Substitutions in a minibinder against a Romboutsia phage tail assembly protein

Target sequence: MNENKEVIEIEVIEHPNRLKLTKPIMIDGEEKKYIDYNTDNLTGGSIEKAIQSLQQRQMVVITPELDTPFHAHLFAIASGLDYTDIQRLSMKDYVAATGIIRDFFID

Starting binder: SAIMRLIEELANMSEEEQEEVLKEIFGEGSEEYREFRRYLRSERSIRLSIYYNEYQLENPNLSEENRRQIEAMIRILRVLLRRLLAQQ

Predicted starting complex, target first:
Amino acid sequence: MNENKEVIEIEVIEHPNRLKLTKPIMIDGEEKKYIDYNTDNLTGGSIEKAIQSLQQRQMVVITPELDTPFHAHLFAIASGLDYTDIQRLSMKDYVAATGIIRDFFID
Amino acid sequence: SAIMRLIEELANMSEEEQEEVLKEIFGEGSEEYREFRRYLRSERSIRLSIYYNEYQLENPNLSEENRRQIEAMIRILRVLLRRLLAQQ
Repeated sequence: MNENKEVIEIEVIEHPNRLKLTKPIMIDGEEKKYIDYNTDNLTGGSIEKAIQSLQQRQMVVITPELDTPFHAHLFAIASGLDYTDIQRLSMKDYVAATGIIRDFFID
Repeated sequence: SAIMRLIEELANMSEEEQEEVLKEIFGEGSEEYREFRRYLRSERSIRLSIYYNEYQLENPNLSEENRRQIEAMIRILRVLLRRLLAQQ
């Protein structure tokens, strides 16, 4: 008797501003199967904060629209996570997360 | 960085030469090829890069190595910008 489970799982899949992880990660002792983000909260101040965070790591942003670590910092800001949490994502999920920012930033 | 070195080389090339190099590095039809090609032909993107490179120079804790890198990139980007504007 599993028919209702399958229907319920199908209906819950899609959320705006939610990145579903192909490989869940542990953040602060909690398993995250998805990351909620809000690019509407990104401002010019968010860009400056991301640049300052990279500078503390001895990194610079040379091409903002092409710089993947810069996009990862912005995604961390947009999701309320630490940059190191974004670094621990699987390669596929990291590309998806930084791609969300790149599309927002360029477009 | 690898991106800075690539852009420096591309800045000294014609558009046809740039196309050949980008296709060789990234592969024709790849998203990376399309994004780089769009970047090189975007006055807005190049000006934005210049602006934020100049912003980074305001950091009092900037290392000498990073300062030289940023200053070199600004010069390269200004060459790209001049060439782009001359094609219009």

All structures and effects here come from computer prediction, and none has been measured in a lab.

The first mutant combines p.Glu35Phe and p.Tyr39Phe in the binder's third helix. Glu35 forms a salt bridge with target Arg102, and Tyr39 rests against target Thr63 and Leu66. The predicted effect is negative. The mutant cannot be placed reliably, so no contacts explain the loss, and the starting design remains the incumbent.

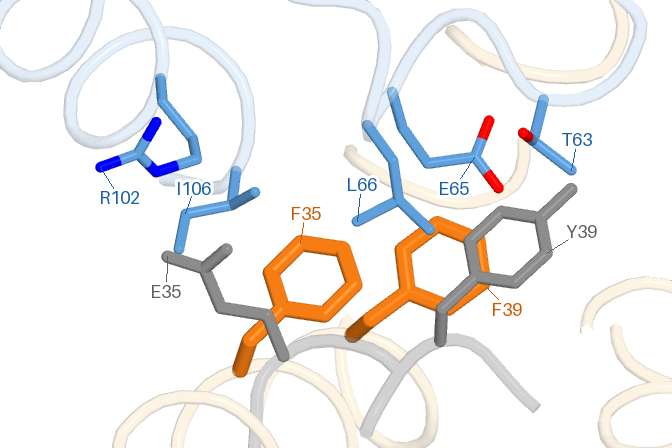
p.Glu35Phe and p.Tyr39Phe near target Thr63, Leu66 and Arg102, with old side chains gray, new ones orange and target residues blue. The close-ups each come from a single predicted structure, whose polar contacts are dashed; some don't hold up in repeat predictions, and the text doesn't count them.

Next, p.Glu35Phe is paired with p.Tyr52Ala, which removes a fourth-helix ring touching target Ile47, Ile51 and Pro64. Predicted affinity increases greatly, and this mutant becomes the incumbent. Phe35 lies against target Glu65, Leu66, Arg102 and Ile106, while Ala52 keeps only Pro64. Binder Arg44 trades its salt bridge with target Glu65 for a hydrogen bond to the target's Phe104 backbone. Less bulk at 52 may let the binder settle differently while Phe35 covers nonpolar surface, though neither substitution is isolated.

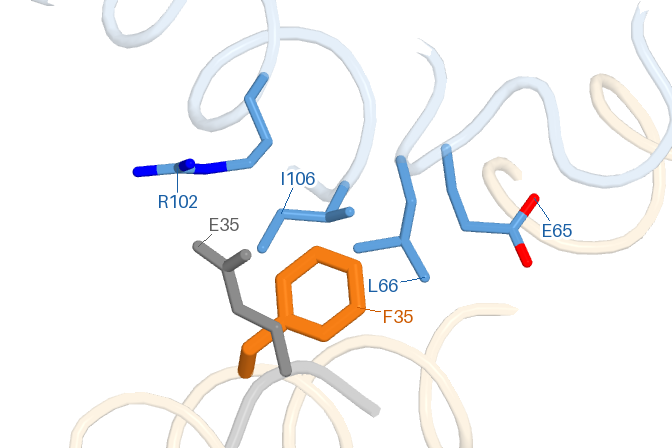
p.Glu35Phe with target Glu65, Leu66, Arg102 and Ile106.

In the fourth helix, p.Tyr55Arg replaces a residue that lies along target Glu48, Ile51 and Gln52 and hydrogen-bonds to the last. This is expected to hurt badly. Arg55 retains only Glu48, suggesting that an opposite charge cannot make up for the ring's broad contact and hydrogen bond.

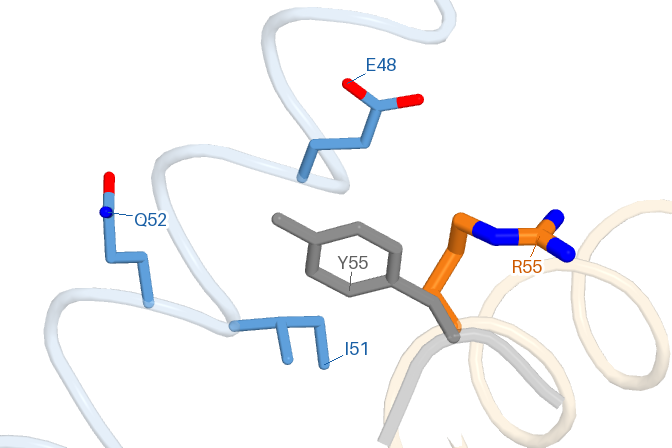
p.Tyr55Arg with target Glu48, Ile51 and Gln52.

Binder Arg38, in the third helix, leans on target Ile106 and pairs with target Asp107. With p.Arg38Asn, predicted affinity decreases. Asn38 only grazes Ile106 and forms no salt bridge, probably lacking both reach and charge.

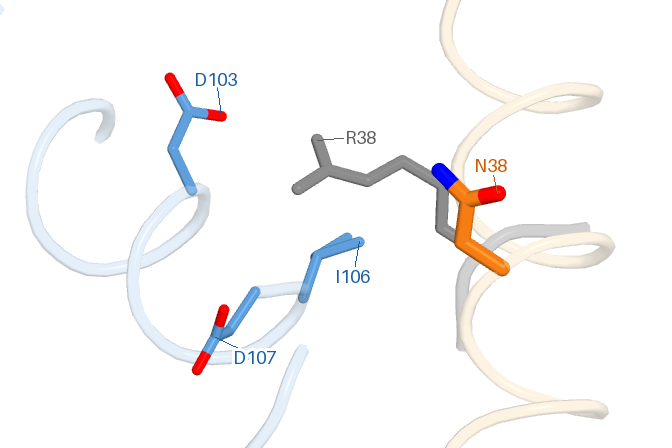
p.Arg38Asn with target Asp103, Ile106 and Asp107.

The substitution p.Ile7Glu changes a first-helix residue that just brushes target Thr63 and Glu65. It is predicted to impair binding severely. Glu7 makes no lasting target contact, and binder Phe35 and Arg38 both lose target Ile106. The harm may be indirect, with a charge disturbing the binder's own hydrophobic packing.

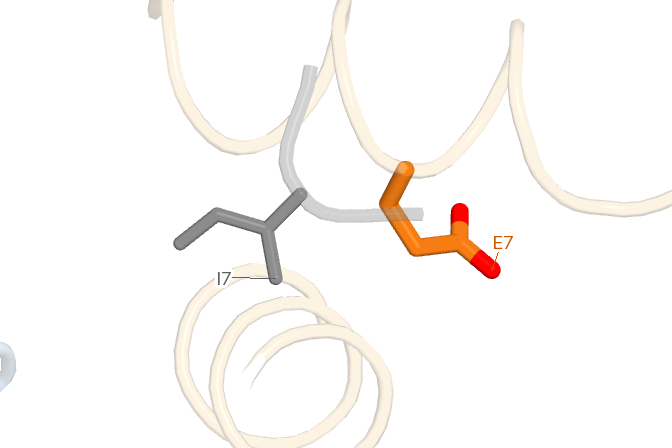
p.Ile7Glu, with the old binder overlaid on the new pose and no target residue near enough to draw.

The mutant p.Arg44Leu with p.Ser45Asn alters two fourth-helix residues that hydrogen-bond to the target's backbone: Arg44 at Phe104, Phe105 and Asp107, and Ser45 at Phe105 and Ile106. The pair is expected to reduce affinity. Leu44 scarcely reaches target Asp107, while Asn45 touches target Glu65 and keeps only the Phe105 bond. Leucine's side chain cannot donate hydrogen bonds to these carbonyls at a helix end, a plausible cause, though Asn45 may contribute.

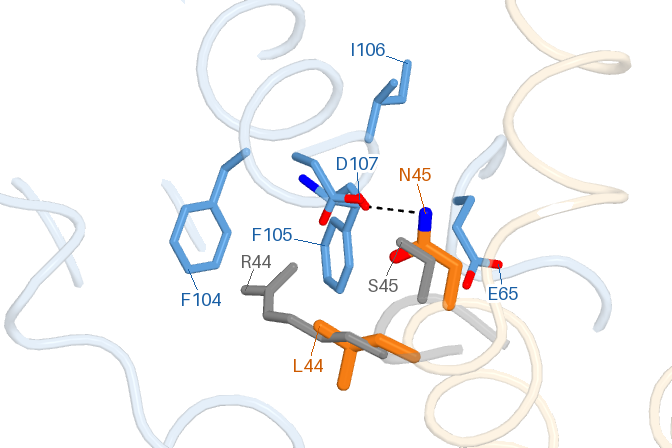
p.Arg44Leu and p.Ser45Asn with target Glu65 and Phe104 through Asp107.

Another mutant joins p.Ala52Gln, at the contact with target Pro64, to p.Tyr55Glu, at the ring spanning target Glu48, Ile51 and Gln52. The predicted effect is strongly negative. No dependable pose emerges, so crowding at 52 and repulsion from target Glu48 are only conjectures.

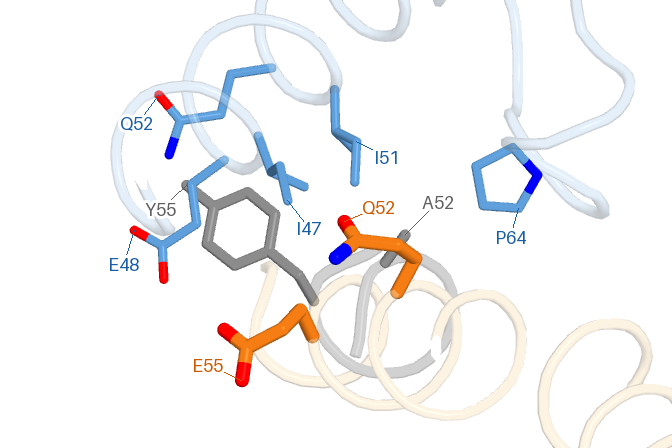
p.Ala52Gln and p.Tyr55Glu with target Ile47, Glu48, Ile51, Gln52 and Pro64.

Binder Tyr39 now contacts target Glu65 and Ile106, and Ser42, in the following loop, lightly touches target Ile106 and Asp107. Under p.Tyr39Phe and p.Ser42Val, predicted affinity is essentially unchanged, and the incumbent stays. Both new residues keep those contacts, so the Tyr39 hydroxyl appears dispensable here.

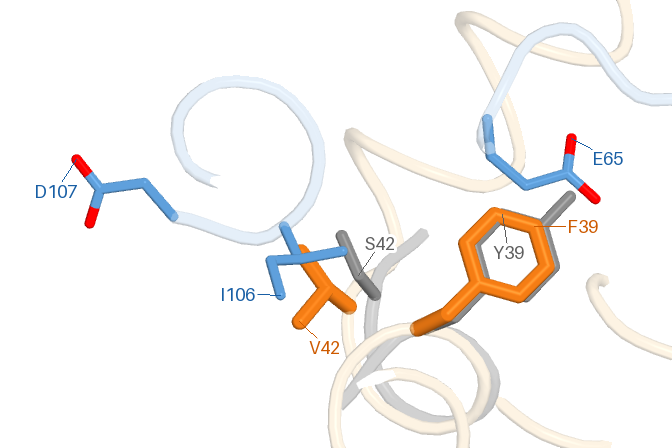
p.Tyr39Phe and p.Ser42Val with target Glu65, Ile106 and Asp107.

With p.Arg38Ser, a short side chain replaces the arginine that meets target Ile106 and Asp107. This is expected to hurt. Ser38 still contacts Ile106 but, like asparagine, loses the salt bridge, which points to the charge as useful.

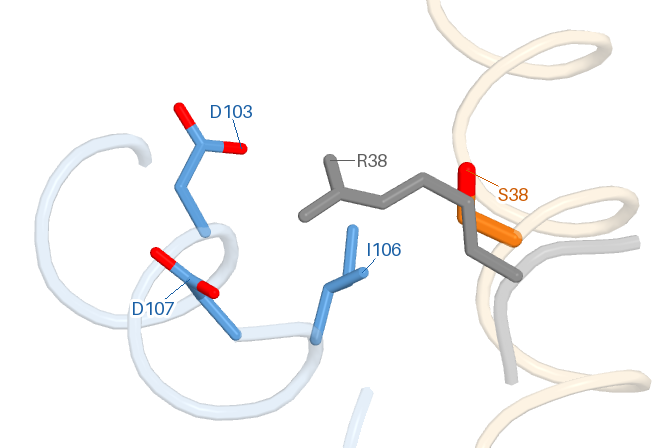
p.Arg38Ser with target Asp103, Ile106 and Asp107.

The substitution p.Tyr55Asp removes the ring from target Glu48, Ile51 and Gln52. Predicted affinity decreases sharply. Asp55 touches Ile51 but puts a negative charge beside Glu48. Since arginine also fares badly, losing tyrosine is probably the shared problem, with repulsion an added cost.

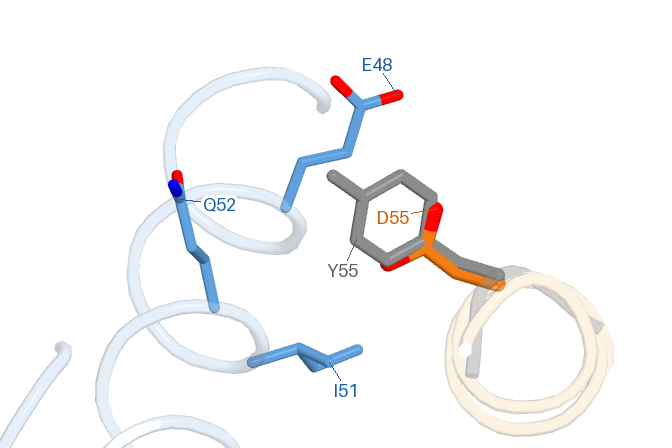
p.Tyr55Asp with target Glu48, Ile51 and Gln52.

Next come p.Ser45Thr and p.Ala52Leu, where serine bonds to the backbone of target Phe105 and Ile106 and alanine touches target Pro64. Together they are predicted to impair binding. Thr45 loses both bonds and rests on target Glu65. Leu52 reaches target Ile47, Ile51, Pro64 and Phe70, but binder Arg44 loses its bond to target Phe104. Extra bulk at either position may shift the helix, so more local contact need not help.

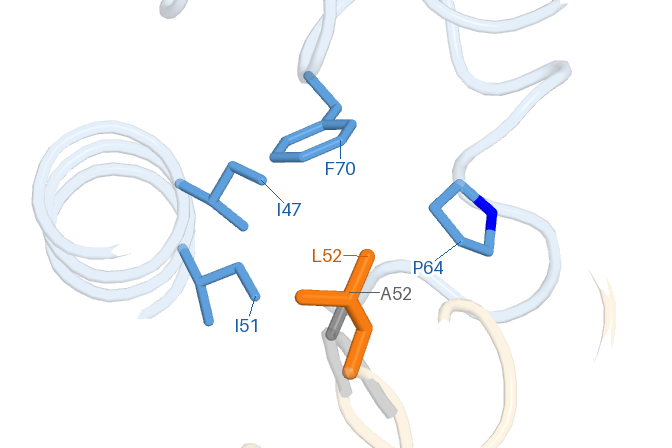
p.Ala52Leu with target Ile47, Ile51, Pro64 and Phe70.

Binder Tyr51 touches target Ile47 and hydrogen-bonds to target Glu48, next to where binder Tyr55 covers Glu48, Ile51 and Gln52. Combining p.Tyr51Arg and p.Tyr55Arg is expected to reduce affinity greatly. The pose is too uncertain to interpret, and the change at 55 alone could account for the loss.

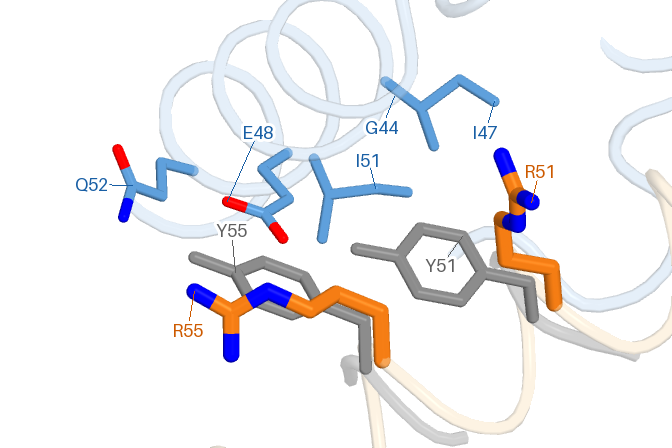
p.Tyr51Arg and p.Tyr55Arg with target Gly44, Ile47, Glu48, Ile51 and Gln52.

In the fourth helix, p.Ser49Glu replaces a serine that touches target Pro64 and hydrogen-bonds to target Glu65. The predicted effect is large and negative. The complex cannot be modelled with confidence, but two neighboring carboxylates would be likely to repel.

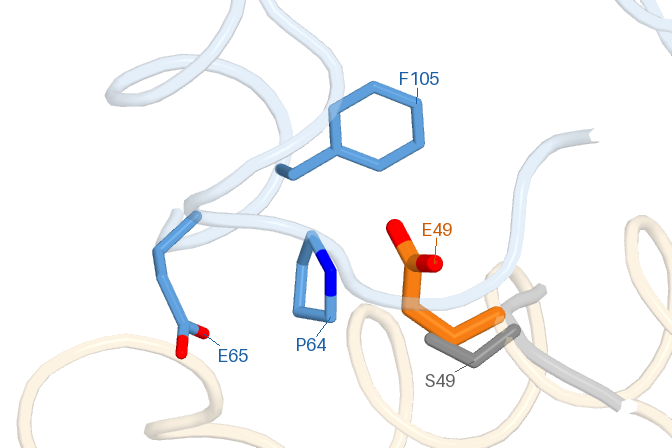
p.Ser49Glu with target Pro64, Glu65 and Phe105.

One turn along, binder Asn53 hydrogen-bonds to the backbone of target Ile62. The substitution p.Asn53Arg is predicted to improve binding and gives a new incumbent. Arg53 preserves that bond, lies against target Pro64 and forms a salt bridge with target Glu65. Its length and charge seem to let it serve both the backbone and the acid in this loop.

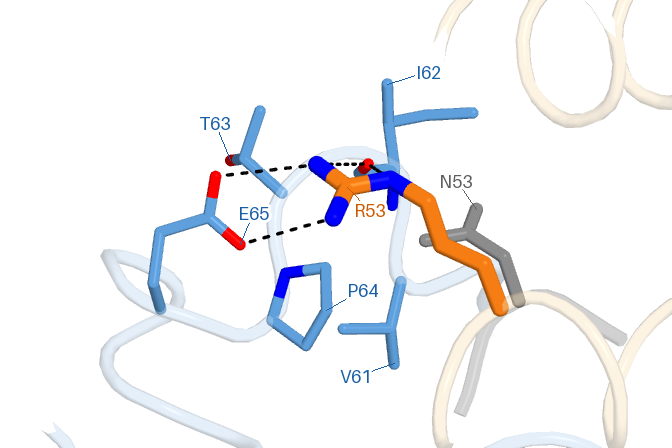
p.Asn53Arg with target Val61 through Glu65.

The mutant p.Ser49Tyr with p.Tyr51His changes the serine bonded to target Glu65 and the tyrosine touching target Gly44, Ile47 and Glu48. The predicted effect is about neutral, and neither is kept. Tyr49 contacts target Pro64, Glu65 and Phe105 and hydrogen-bonds to target His71, while His51 keeps the bond to Glu48. Binder Arg44 and Ser45 each lose a target backbone bond, perhaps offsetting the gains. Position 49 evidently has room, so glutamate's trouble there is more likely charge than size.

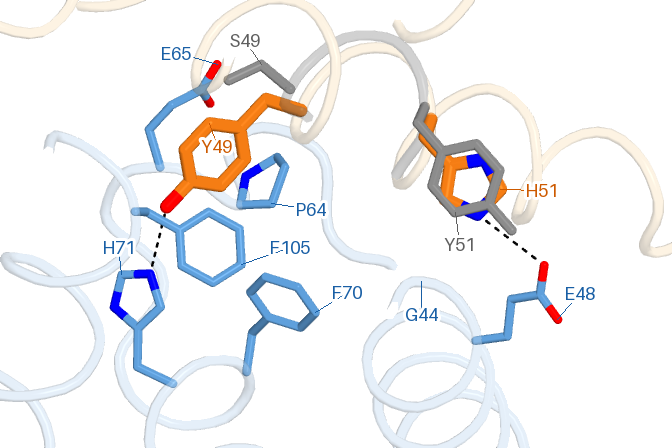
p.Ser49Tyr and p.Tyr51His with target Glu48, Pro64, Glu65, His71 and Phe105.

The substitutions p.Ser42Asn and p.Ser45Gly replace the loop serine grazing target Ile106 and Asp107 and the helix serine bonded to the backbone of target Phe105 and Ile106. They are expected to enhance affinity, and both are kept. Asn42 now contacts Ile106 and bonds to its backbone, Gly45 only skims Phe105, and binder Arg34 gains a salt bridge with target Asp103. Asparagine may take over the bonding as glycine frees space, but their effects cannot be separated.

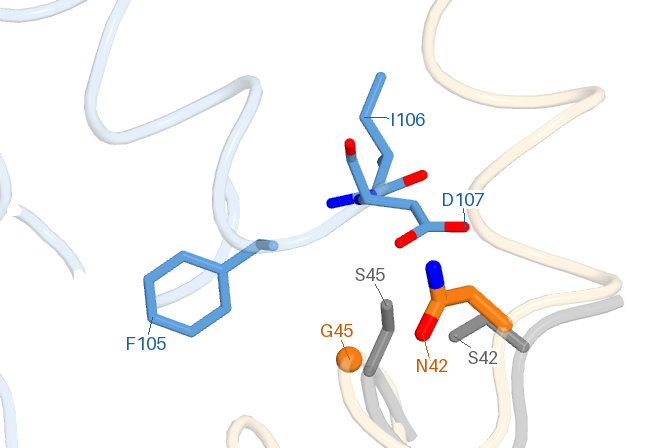
p.Ser42Asn and p.Ser45Gly with target Phe105, Ile106 and Asp107.

This last incumbent is the best design, carrying p.Glu35Phe, p.Ser42Asn, p.Ser45Gly, p.Tyr52Ala and p.Asn53Arg. Its interface is modelled confidently, and its predicted binding is much better than the starting design's.

Final binder: SAIMRLIEELANMSEEEQEEVLKEIFGEGSEEYRFFRRYLRNERGIRLSIYAREYQLENPNLSEENRRQIEAMIRILRVLLRRLLAQQ

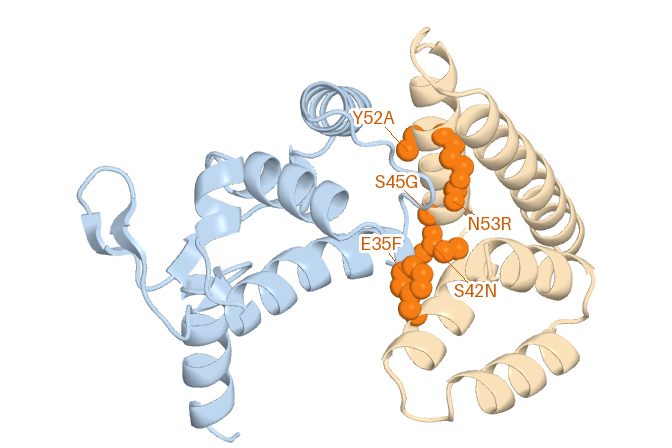
The final complex, with the target pale blue, the binder pale orange and side chains that differ from the start as orange spheres.

Against this target, the predictions favor tyrosine at binder position 55, covering target Glu48, Ile51 and Gln52, and arginine at 53, spanning the target loop from Ile62 to Glu65. Around target Ile106 they favor Arg38, although its salt bridge is absent from the final model, and an aromatic ring at 39. With less certainty, because these changed only in pairs, they favor phenylalanine at 35 against target Leu66 and Ile106, hydrogen-bond donors at 42 and 44 for the backbone of target Phe104 to Ile106, and very small residues at 45 and 52. They disfavor acids at 49 or 55, near target Glu65 and Glu48, and trading Tyr55 for either charge. They also favor keeping hydrophobic Ile7, even though it hardly meets the target.